# Mutating a nanobody against a Neisseriales MGMT family protein

Target, an MGMT family protein from Neisseriales: MVSAATIKEAVYLVVAAIPSGHVMTYGDIAAMAGWPGRARMVGQLLGSLPEDTQLPWWRVVNAGRTISRRGLTGHDDLQRLILVEEGVTFETNHKIPLRYFYRPASVG

Starting nanobody (VHH): QVQLQESGGGLVQPGGSLRLSCAASGDISKFFLLGWYRQSPGKQRELVATIRRNGRTHHVYSVKGRFTISRENAKNAWYLQMNSLKPEDTGVYYCHAGSPRVPDSWGQGTQVTVSS

This is the structural model for those sequences.
């Protein structure tokens, strides 16, 4: 009964809800969307977004609390810059402190 | 891979202005990101400003309000207007173009020197 469009919509709603200056991991998004353990699926869905998307893809980071290195210097630098514009401070080891991680209320 | 060439660098006094231009050898409308980086003496190359295909711009905090990135797709060009220049802005400025699935393209660099 669950279609690919339903999965995509659930992930997008979770991502859209991440407030400015906060981040979530791919795994946390997957779990919040109802698909725990499907972090790779979240990454694939976000990677397919149109370039003009309003969805805040830059607020999604890996489980190590860092920007995922894609080998695309411009894209990685853009993500870092937008997060800094939103008030995120990176540690010297390039990790994002836990205080910036969004912890939404429990979903019933 | 498109070829990129910067122009407009030079020597300017503090408080002055410069406008950098990047000319591309091909259609720039396909790139997700167009940008400017700089390398100051003794430092790594760093992003200064970027403009996305949808027109949204982003500037690093140290240049916000002083520098403005812009683009002209019809001319295959983008620009960095640099106002209120400071000695700390001294460096080699590189233009940059990128897409999610192909290697980034870089210019050769143009020197900007802000000095009395």
């Amino acid at each position: 009964m669950v279609s690919a469009a339903t999965i995509k919509e659930a992930v997008y709603l979770v991502v859209a809800a991440i407030p400015s200056g906060h981040v979530m991991t791919y795994g946390d998004i997957a779990a919040m969307a109802g698909w725990p353990g499907r972090a790779r699926m979240v990454g694939q869905l976000l990677g397919s977004l149109p370039e003009d998307t309003q969805l805040p893809w830059w607020r999604v980071v890996n489980a190590g609390r860092t920007i995922s290195r894609r080998g695309l210097t411009g894209h990685d630098d853009l993500q870092r810059l937008i997060l800094v514009e939103e008030g995120v401070t990176f540690e010297t080891n390039h990790k994002i402190p836990l205080r910036y991680f969004y912890r939404p209320a429990s979903v019933g | 891979q498109v070829q990129l060439q910067e122009s407009g660098g030079g020597l300017v006094q503090p408080g002055g202005s410069l406008r950098l231009s990047c000319a591309a050898s091909g259609d720039i409308s396909k790139f997700f990101l167009l940008g400017w980086y700089r390398q100051s003496p003794g430092k790594q190359r760093e992003l200064v400003a970027t403009i996305r295909r949808n027109g949204r711009t982003h500037h690093v905090y140290s240049v916000k309000g002083r520098f403005t990135i812009s683009r002209e797709n019809a001319k295959n060009a983008w620009y960095l207007q640099m106002n209120s220049l400071k000695p700390e802005d001294t460096g080699v400025y590189y233009c940059h173009a990128g897409s999610p699935r192909v290697p980034d393209s870089w210019g050769q660099g143009t020197q900007v020197t802000v000095s009395s």

The site combined a helical surface of the target, from Thr73 to Glu85, with a neighbouring loop carrying Glu51. The nanobody's framework residues Tyr37 and Leu47 and its CDR2 residue His58 lay against the helical part, CDR1 bridged helix and loop, and CDR3 reached target Thr73 and Gly74. Numbering is sequential along each chain and follows no antibody scheme.

All structures were modelled, and each mutation's effect on binding was computed rather than measured.

## CDR2 and CDR3 around the target's Glu51 loop

The first trial put phenylalanine in place of Pro100 and glutamine in place of Asp104, both in CDR3, and ranked far lower than the start. Pro100 had only grazed the target, while Asp104 had hydrogen-bonded to the backbone of target Thr73 and Gly74. The variant could not be placed reliably, so no new contacts were available to explain the drop.

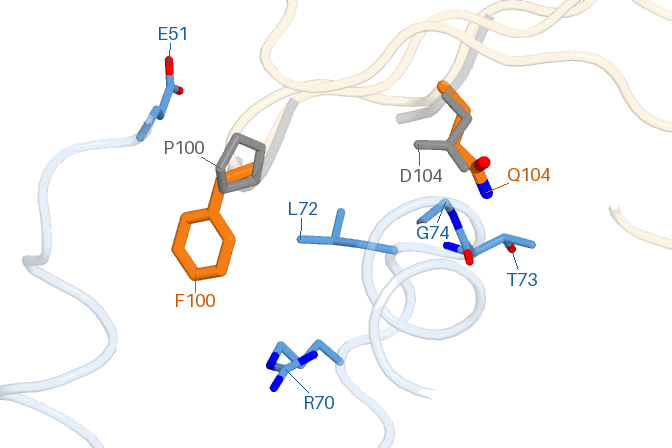
Phe100 and Gln104 laid onto the earlier pose near target Glu51, Thr73 and Gly74, with old side chains gray, new ones orange and target residues blue. Only one of the repeated predictions is pictured each time, with dashes for its possible hydrogen bonds; the description keeps to bonds found in a majority of the models.

Tyrosine in place of Arg53, with aspartate in place of His59, both in CDR2, also had a strongly negative predicted effect. Again no reliable pose emerged. Tyrosine could not keep Arg53's salt bridge to target Glu51, and the aspartate may have been repelled by nearby target Glu85.

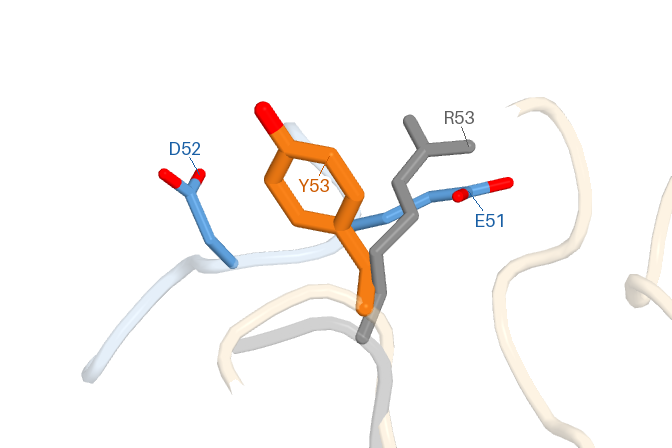
Tyrosine in place of Arg53, near target Glu51 and Asp52.

Isoleucine in place of Arg53, with lysine in place of Arg101 in CDR3, underperformed the start in silico. Ile53 traded the salt bridge for packing against target Asp52, and Lys101 lost the arginine's faint contacts with target Gly47 and Leu72. A hydrocarbon side chain was probably a poor partner for this acidic loop, though either mutation could have been responsible.

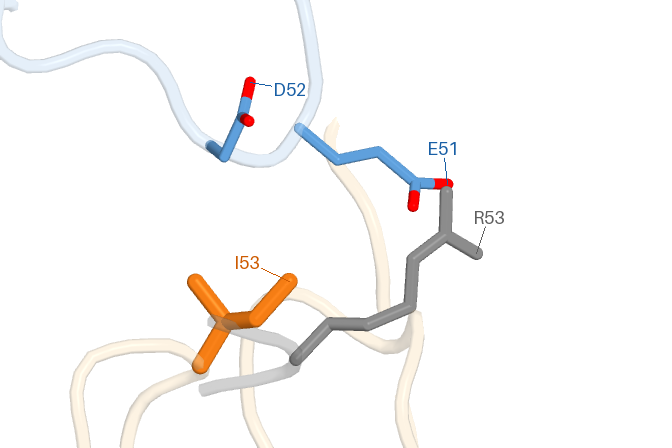
Isoleucine in place of Arg53, near target Glu51 and Asp52.

Lysine in place of Pro100, tried alone, ranked higher and became the best design so far. Where proline had brushed target Glu51 and Leu72, lysine packed against target Glu51 and His75. Its reach, positive charge and less constrained backbone could each have suited that spot.

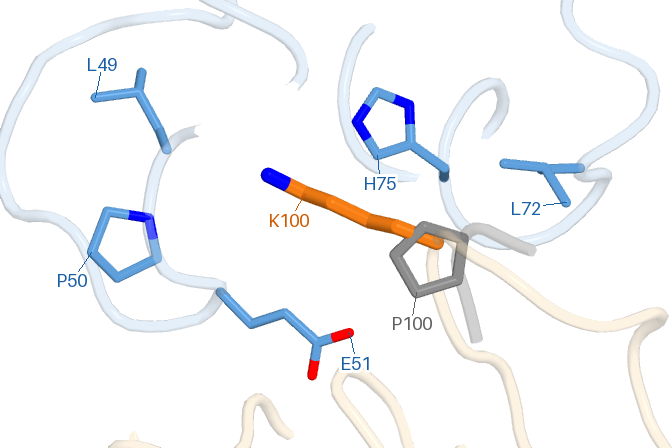
Lysine in place of Pro100, with target Leu49, Glu51 and His75.

## CDR1 and the edge of CDR2

Next came glycine in place of Phe32 in CDR1 and aspartate in place of Asn54 in CDR2. The predicted effect was positive, and both were carried forward. Phe32 had packed against target Glu51, Trp57, His75 and Leu78, whereas glycine hardly reached Glu51. Asp54 turned marginal contacts into packing on target Asp52 and a hydrogen bond to target Gln54.

Elsewhere in the binder, Arg53's salt bridge gave way to packing, Asp104 lost both hydrogen bonds, and Leu33 gained contact with target His75. Removing the ring may have let the loops settle differently, but the two mutations were not separated.

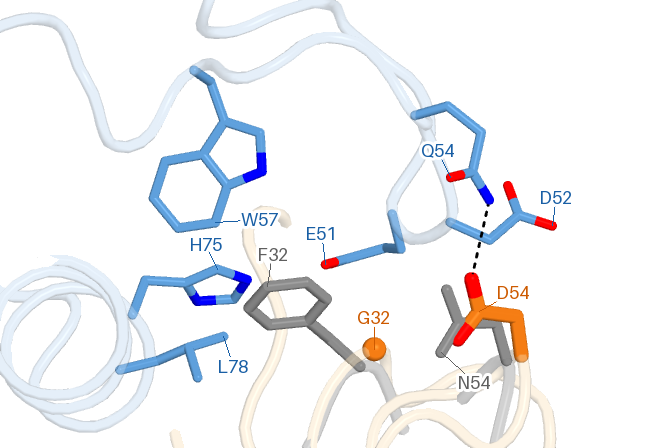
Glycine in place of Phe32 and aspartate in place of Asn54, with target Glu51, Asp52, Gln54 and His75.

Threonine in place of Ser29 in CDR1 ranked about level with the best design so far and was not kept. Neither residue made lasting contact with the target.

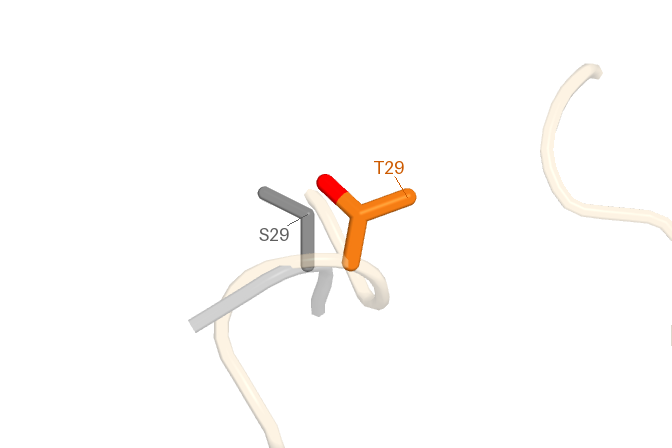
Threonine in place of Ser29, with no target residue close enough to draw.

## CDR3 and the target's backbone

With serine in place of Asp104, the predicted effect was neutral, so aspartate stayed. By now Asp104 only skimmed target Thr73 and Gly74, and serine hydrogen-bonded to the backbone of target Leu72. The negative charge therefore seemed dispensable here.

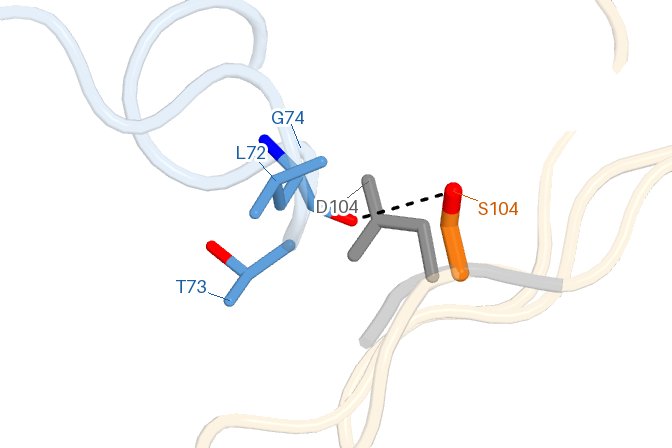
Serine in place of Asp104, beside target Leu72, Thr73 and Gly74.

Arginine in place of Lys100 left the ranking essentially unchanged and was not adopted. It lost lysine's hydrogen bond to the backbone of target Leu49, but kept the packing on target Glu51 and His75 and the bond from its own backbone to Glu51. Either long, positive residue apparently served.

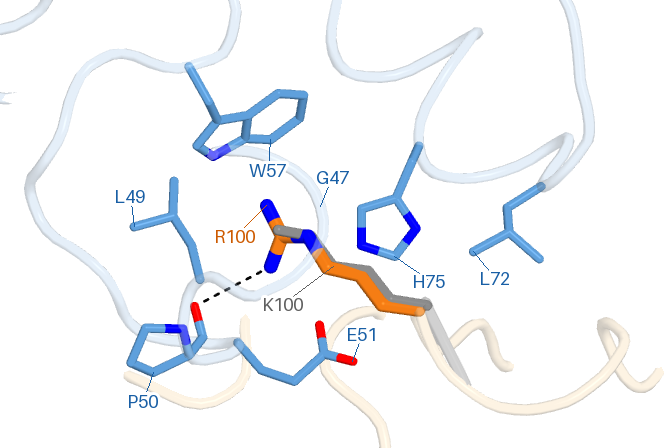
Arginine in place of Lys100, with target Leu49, Glu51 and His75.

Putting proline back in place of Lys100 ranked lower. Proline still packed against target Glu51 and His75, and binder Asp104 regained its hydrogen bonds, but both bonds made by Lys100 vanished. Since arginine had managed without the one to target Leu49, the likelier costs were the lost charge and the backbone bond to Glu51, which proline has no amide hydrogen to donate.

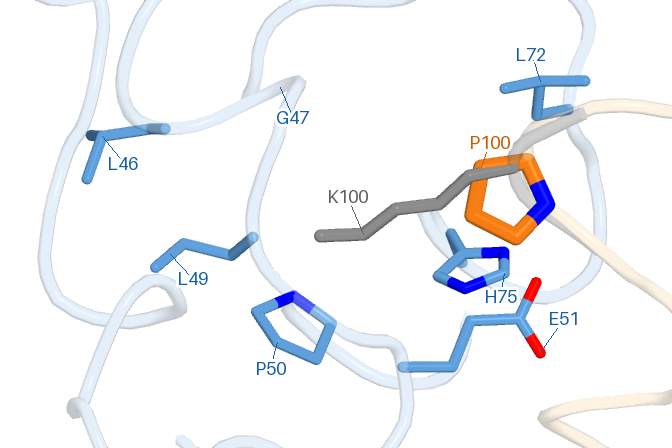
Proline in place of Lys100, with target Leu49, Glu51 and His75.

## CDR1 against the helix

Tyrosine in place of Phe31 and phenylalanine in place of Leu33, both in CDR1, together outperformed the best design so far in silico and were kept. Position 31 had no persistent target contact before or after. Phe33 met target Gly74, His75 and Leu78, as leucine had. Meanwhile binder Thr50 gained packing on target Leu78, and binder Arg101 gained hydrogen bonds to the backbone of target Gly47 and Ser48.

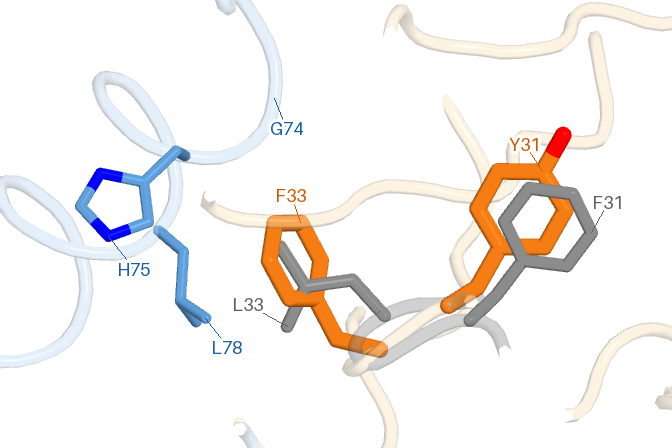
Phenylalanine in place of Leu33 and tyrosine in place of Phe31, with target Gly74, His75 and Leu78.

The following trial restored leucine in place of Phe33, leaving Tyr31, and the predicted effect was negative. This isolated a contribution from Phe33, which stayed. Leucine touched the same three target residues, but the binder lost Thr50's packing, Arg101's bond to target Gly47 and His59's backbone bond to target Glu85. The larger ring plausibly filled the space over Gly74, which has no side chain, and seated the neighbouring loops better.

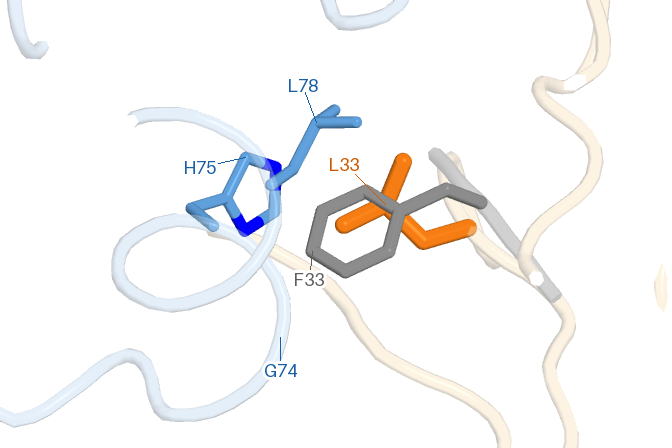
Leucine in place of Phe33, against target Gly74, His75 and Leu78.

## The three CDRs along the target's loops

Phenylalanine in place of Arg52 in CDR2, with tyrosine in place of Arg101, ranked lower. Position 52 moved from target Trp58 to target Asp52, Leu78 and Ile82. Arg101 had bonded to the backbone of target Gly47, Ser48 and Leu49 and formed a salt bridge with Glu51, while tyrosine managed only the Leu49 bond and packing on Glu51. One hydroxyl cannot replace a charged group with several hydrogen-bond donors, which may explain part of the loss.

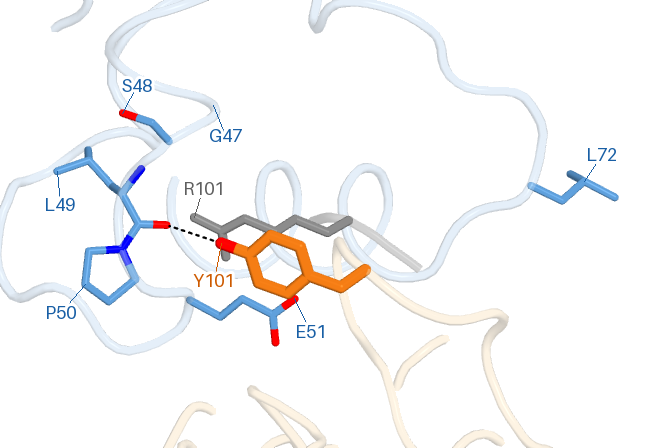
Tyrosine in place of Arg101, beside target Gly47, Ser48, Leu49 and Glu51.

A variant with glycine in place of Lys30 in CDR1 and leucine in place of Asp104 underperformed in silico. Glycine lost a marginal contact with target Glu51. Leu104 exchanged the hydrogen bond to target Gly74 for packing along target Leu72 to Gly74 and a backbone bond with Leu72. However, binder Arg101 lost two bonds to the target's backbone, so the local gain may have come at a neighbour's expense.

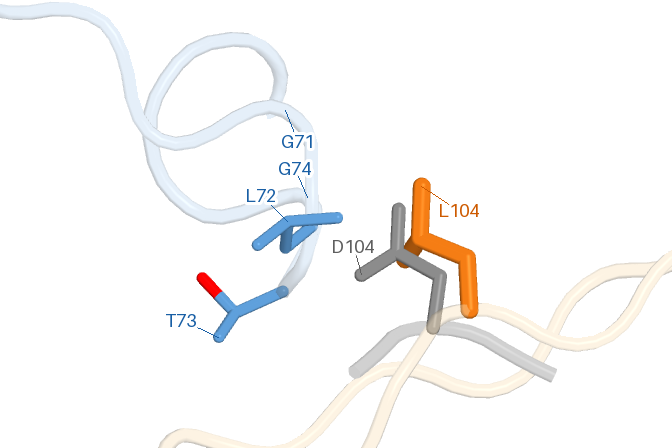
Leucine in place of Asp104, beside target Gly71 to Gly74.

The predicted effect was also negative for asparagine in place of Arg56 in CDR2 with leucine in place of Ser99 in CDR3. Position 56 gave up only glancing contacts. Ser99 had hydrogen-bonded to target Glu51, whereas leucine could merely pack against it, and binder Lys100 lost contact with target His75. Covering a carboxylate while removing one of its polar partners was a plausible cost.

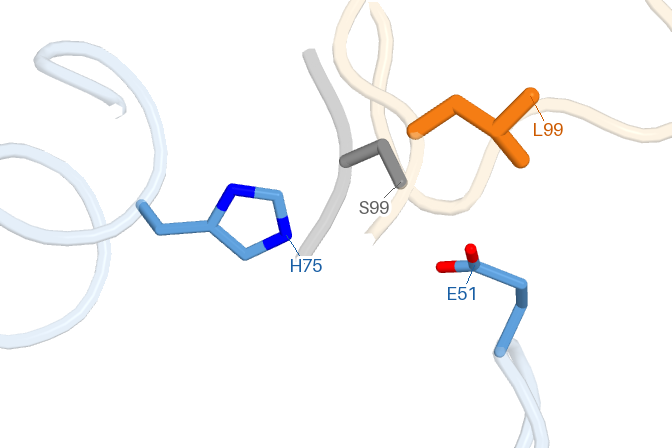
Leucine in place of Ser99, near target Glu51 and His75.

Asparagine in place of Gly32, with glutamine in place of Arg101, ranked lower too. Asn32 gained packing and a hydrogen bond with target Glu51, but binder Ser99 and Lys100 lost their bonds to that residue. The shorter, neutral Gln101 kept neither arginine's backbone bonds nor its salt bridge. Either mutation could have disturbed the network around Glu51.

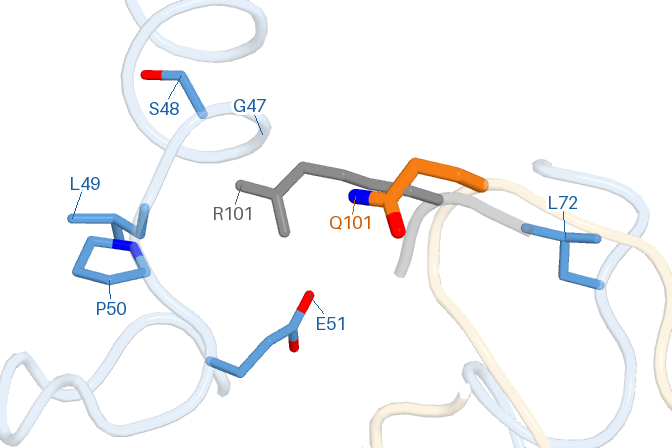
Glutamine in place of Arg101, beside target Gly47, Ser48, Leu49 and Glu51.

Asparagine in place of Lys30, with methionine in place of Arg52, performed about the same in silico and was not kept. Position 30 remained at the fringe of target Glu51. Met52 packed on target Leu78 instead of Trp58, while binder His58 lost its Leu78 contact, possibly an even exchange.

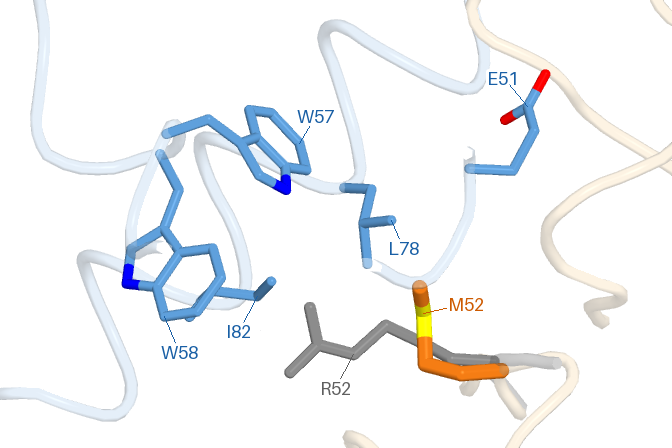
Methionine in place of Arg52, among target Trp58, Leu78 and Ile82.

Histidine in place of Arg53, with tyrosine in place of Ser99, ranked far lower. His53 lost arginine's packing on target Glu51 and scarcely reached target Asp52, while Tyr99 replaced serine's hydrogen bond to Glu51 with packing. Binder Asp54 and Arg101 each lost a hydrogen bond as well. Altering two partners of Glu51 at once may account for the size of the drop.

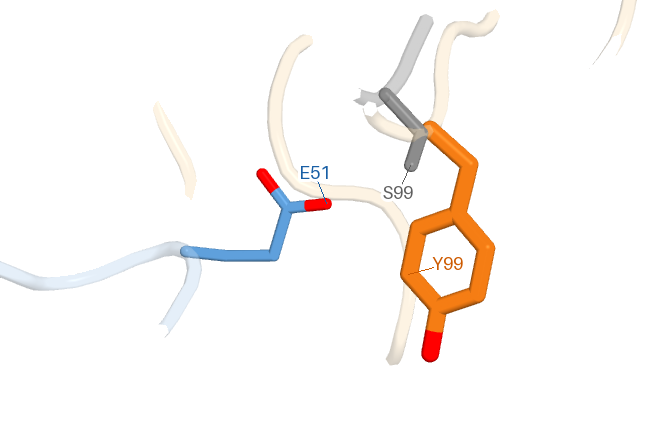
Tyrosine in place of Ser99, next to target Glu51.

Alanine in place of Gly32, a single mutation, had a negative predicted effect. Alanine packed against target Glu51, which glycine had only grazed, so the contacts did not explain the result. Perhaps even a methyl group crowded the site, or the loop needed glycine's backbone freedom.

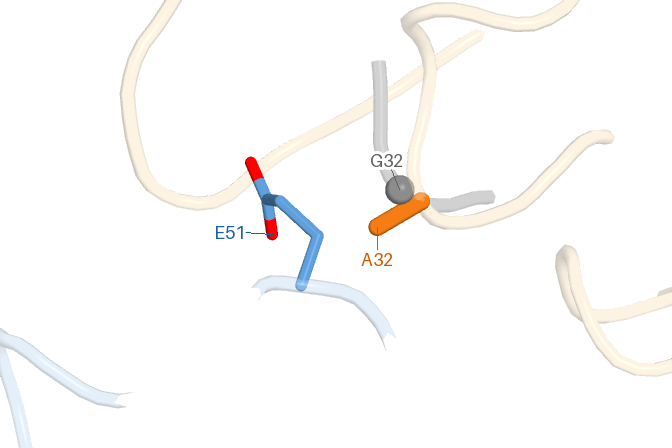
Alanine in place of Gly32, next to target Glu51.

Tyrosines in place of both Arg52 and Arg56 underperformed by a wide margin in silico. Tyr52 shifted from target Trp58 to Leu78, and Tyr56 made no lasting contact. Methionine had made the same shift harmlessly, so more telling may have been the loss of binder Arg53's packing on target Glu51 and binder Asp54's bond to target Gln54.

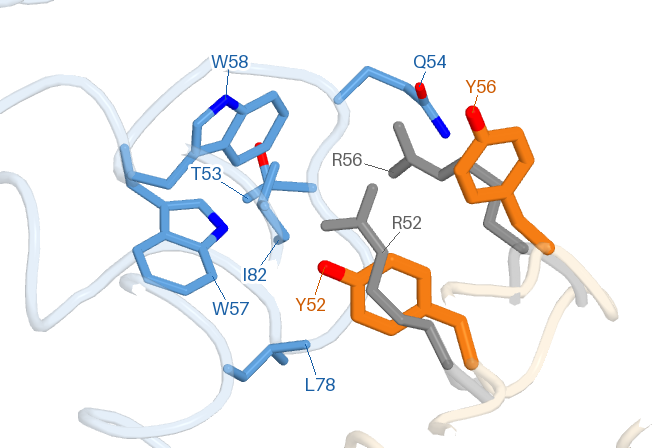
Tyrosines in place of Arg52 and Arg56, with target Gln54, Trp58 and Leu78.

## The whole interface

The best design overall carried tyrosine in place of Phe31, glycine in place of Phe32, phenylalanine in place of Leu33, aspartate in place of Asn54 and lysine in place of Pro100. It ranked far higher than the start, with a confidently predicted interface.

Final nanobody: QVQLQESGGGLVQPGGSLRLSCAASGDISKYGFLGWYRQSPGKQRELVATIRRDGRTHHVYSVKGRFTISRENAKNAWYLQMNSLKPEDTGVYYCHAGSKRVPDSWGQGTQVTVSS

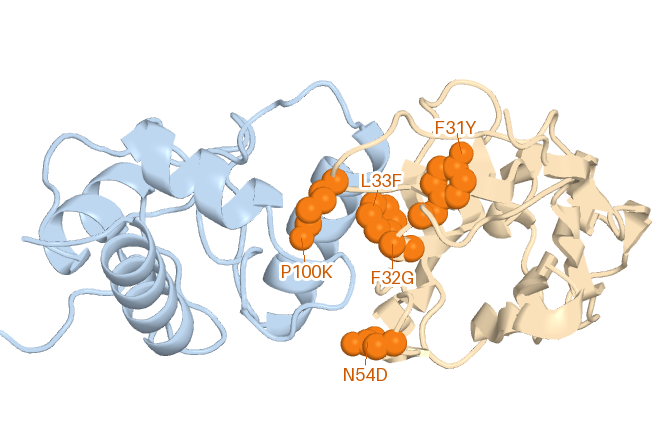
The final complex, with the target pale blue, the binder pale orange and side chains that differ from the start as orange spheres.

On the target's helix, the predictions favored phenylalanine over leucine at binder position 33, covering target Gly74, His75 and Leu78. Binder Tyr37, Leu47, Thr50 and His58 supplied the remaining packing from target Asp77 to Glu85, although none was varied.

At the target's Gly47 to Glu51 stretch, they favored positive charge and hydrogen-bond donors. The clearest case was lysine or arginine at binder position 100. Arg101, Arg53 and a small polar Ser99 also appeared worth keeping in the binder, as did Asp54 facing target Gln54, but that evidence came from paired mutations. Glycine was preferred at binder position 32, while Thr29, Ser104 and the Asn30 and Met52 pair were tolerated.

The predictions argued against proline at binder position 100 and even a small side chain at 32. Less directly, they disfavored bulky residues at 99, aromatic rings at 52, and replacing the arginines at 53 and 101. Added packing did not pay off in variants that also lost hydrogen bonds between CDR3 and the target's Glu51 loop.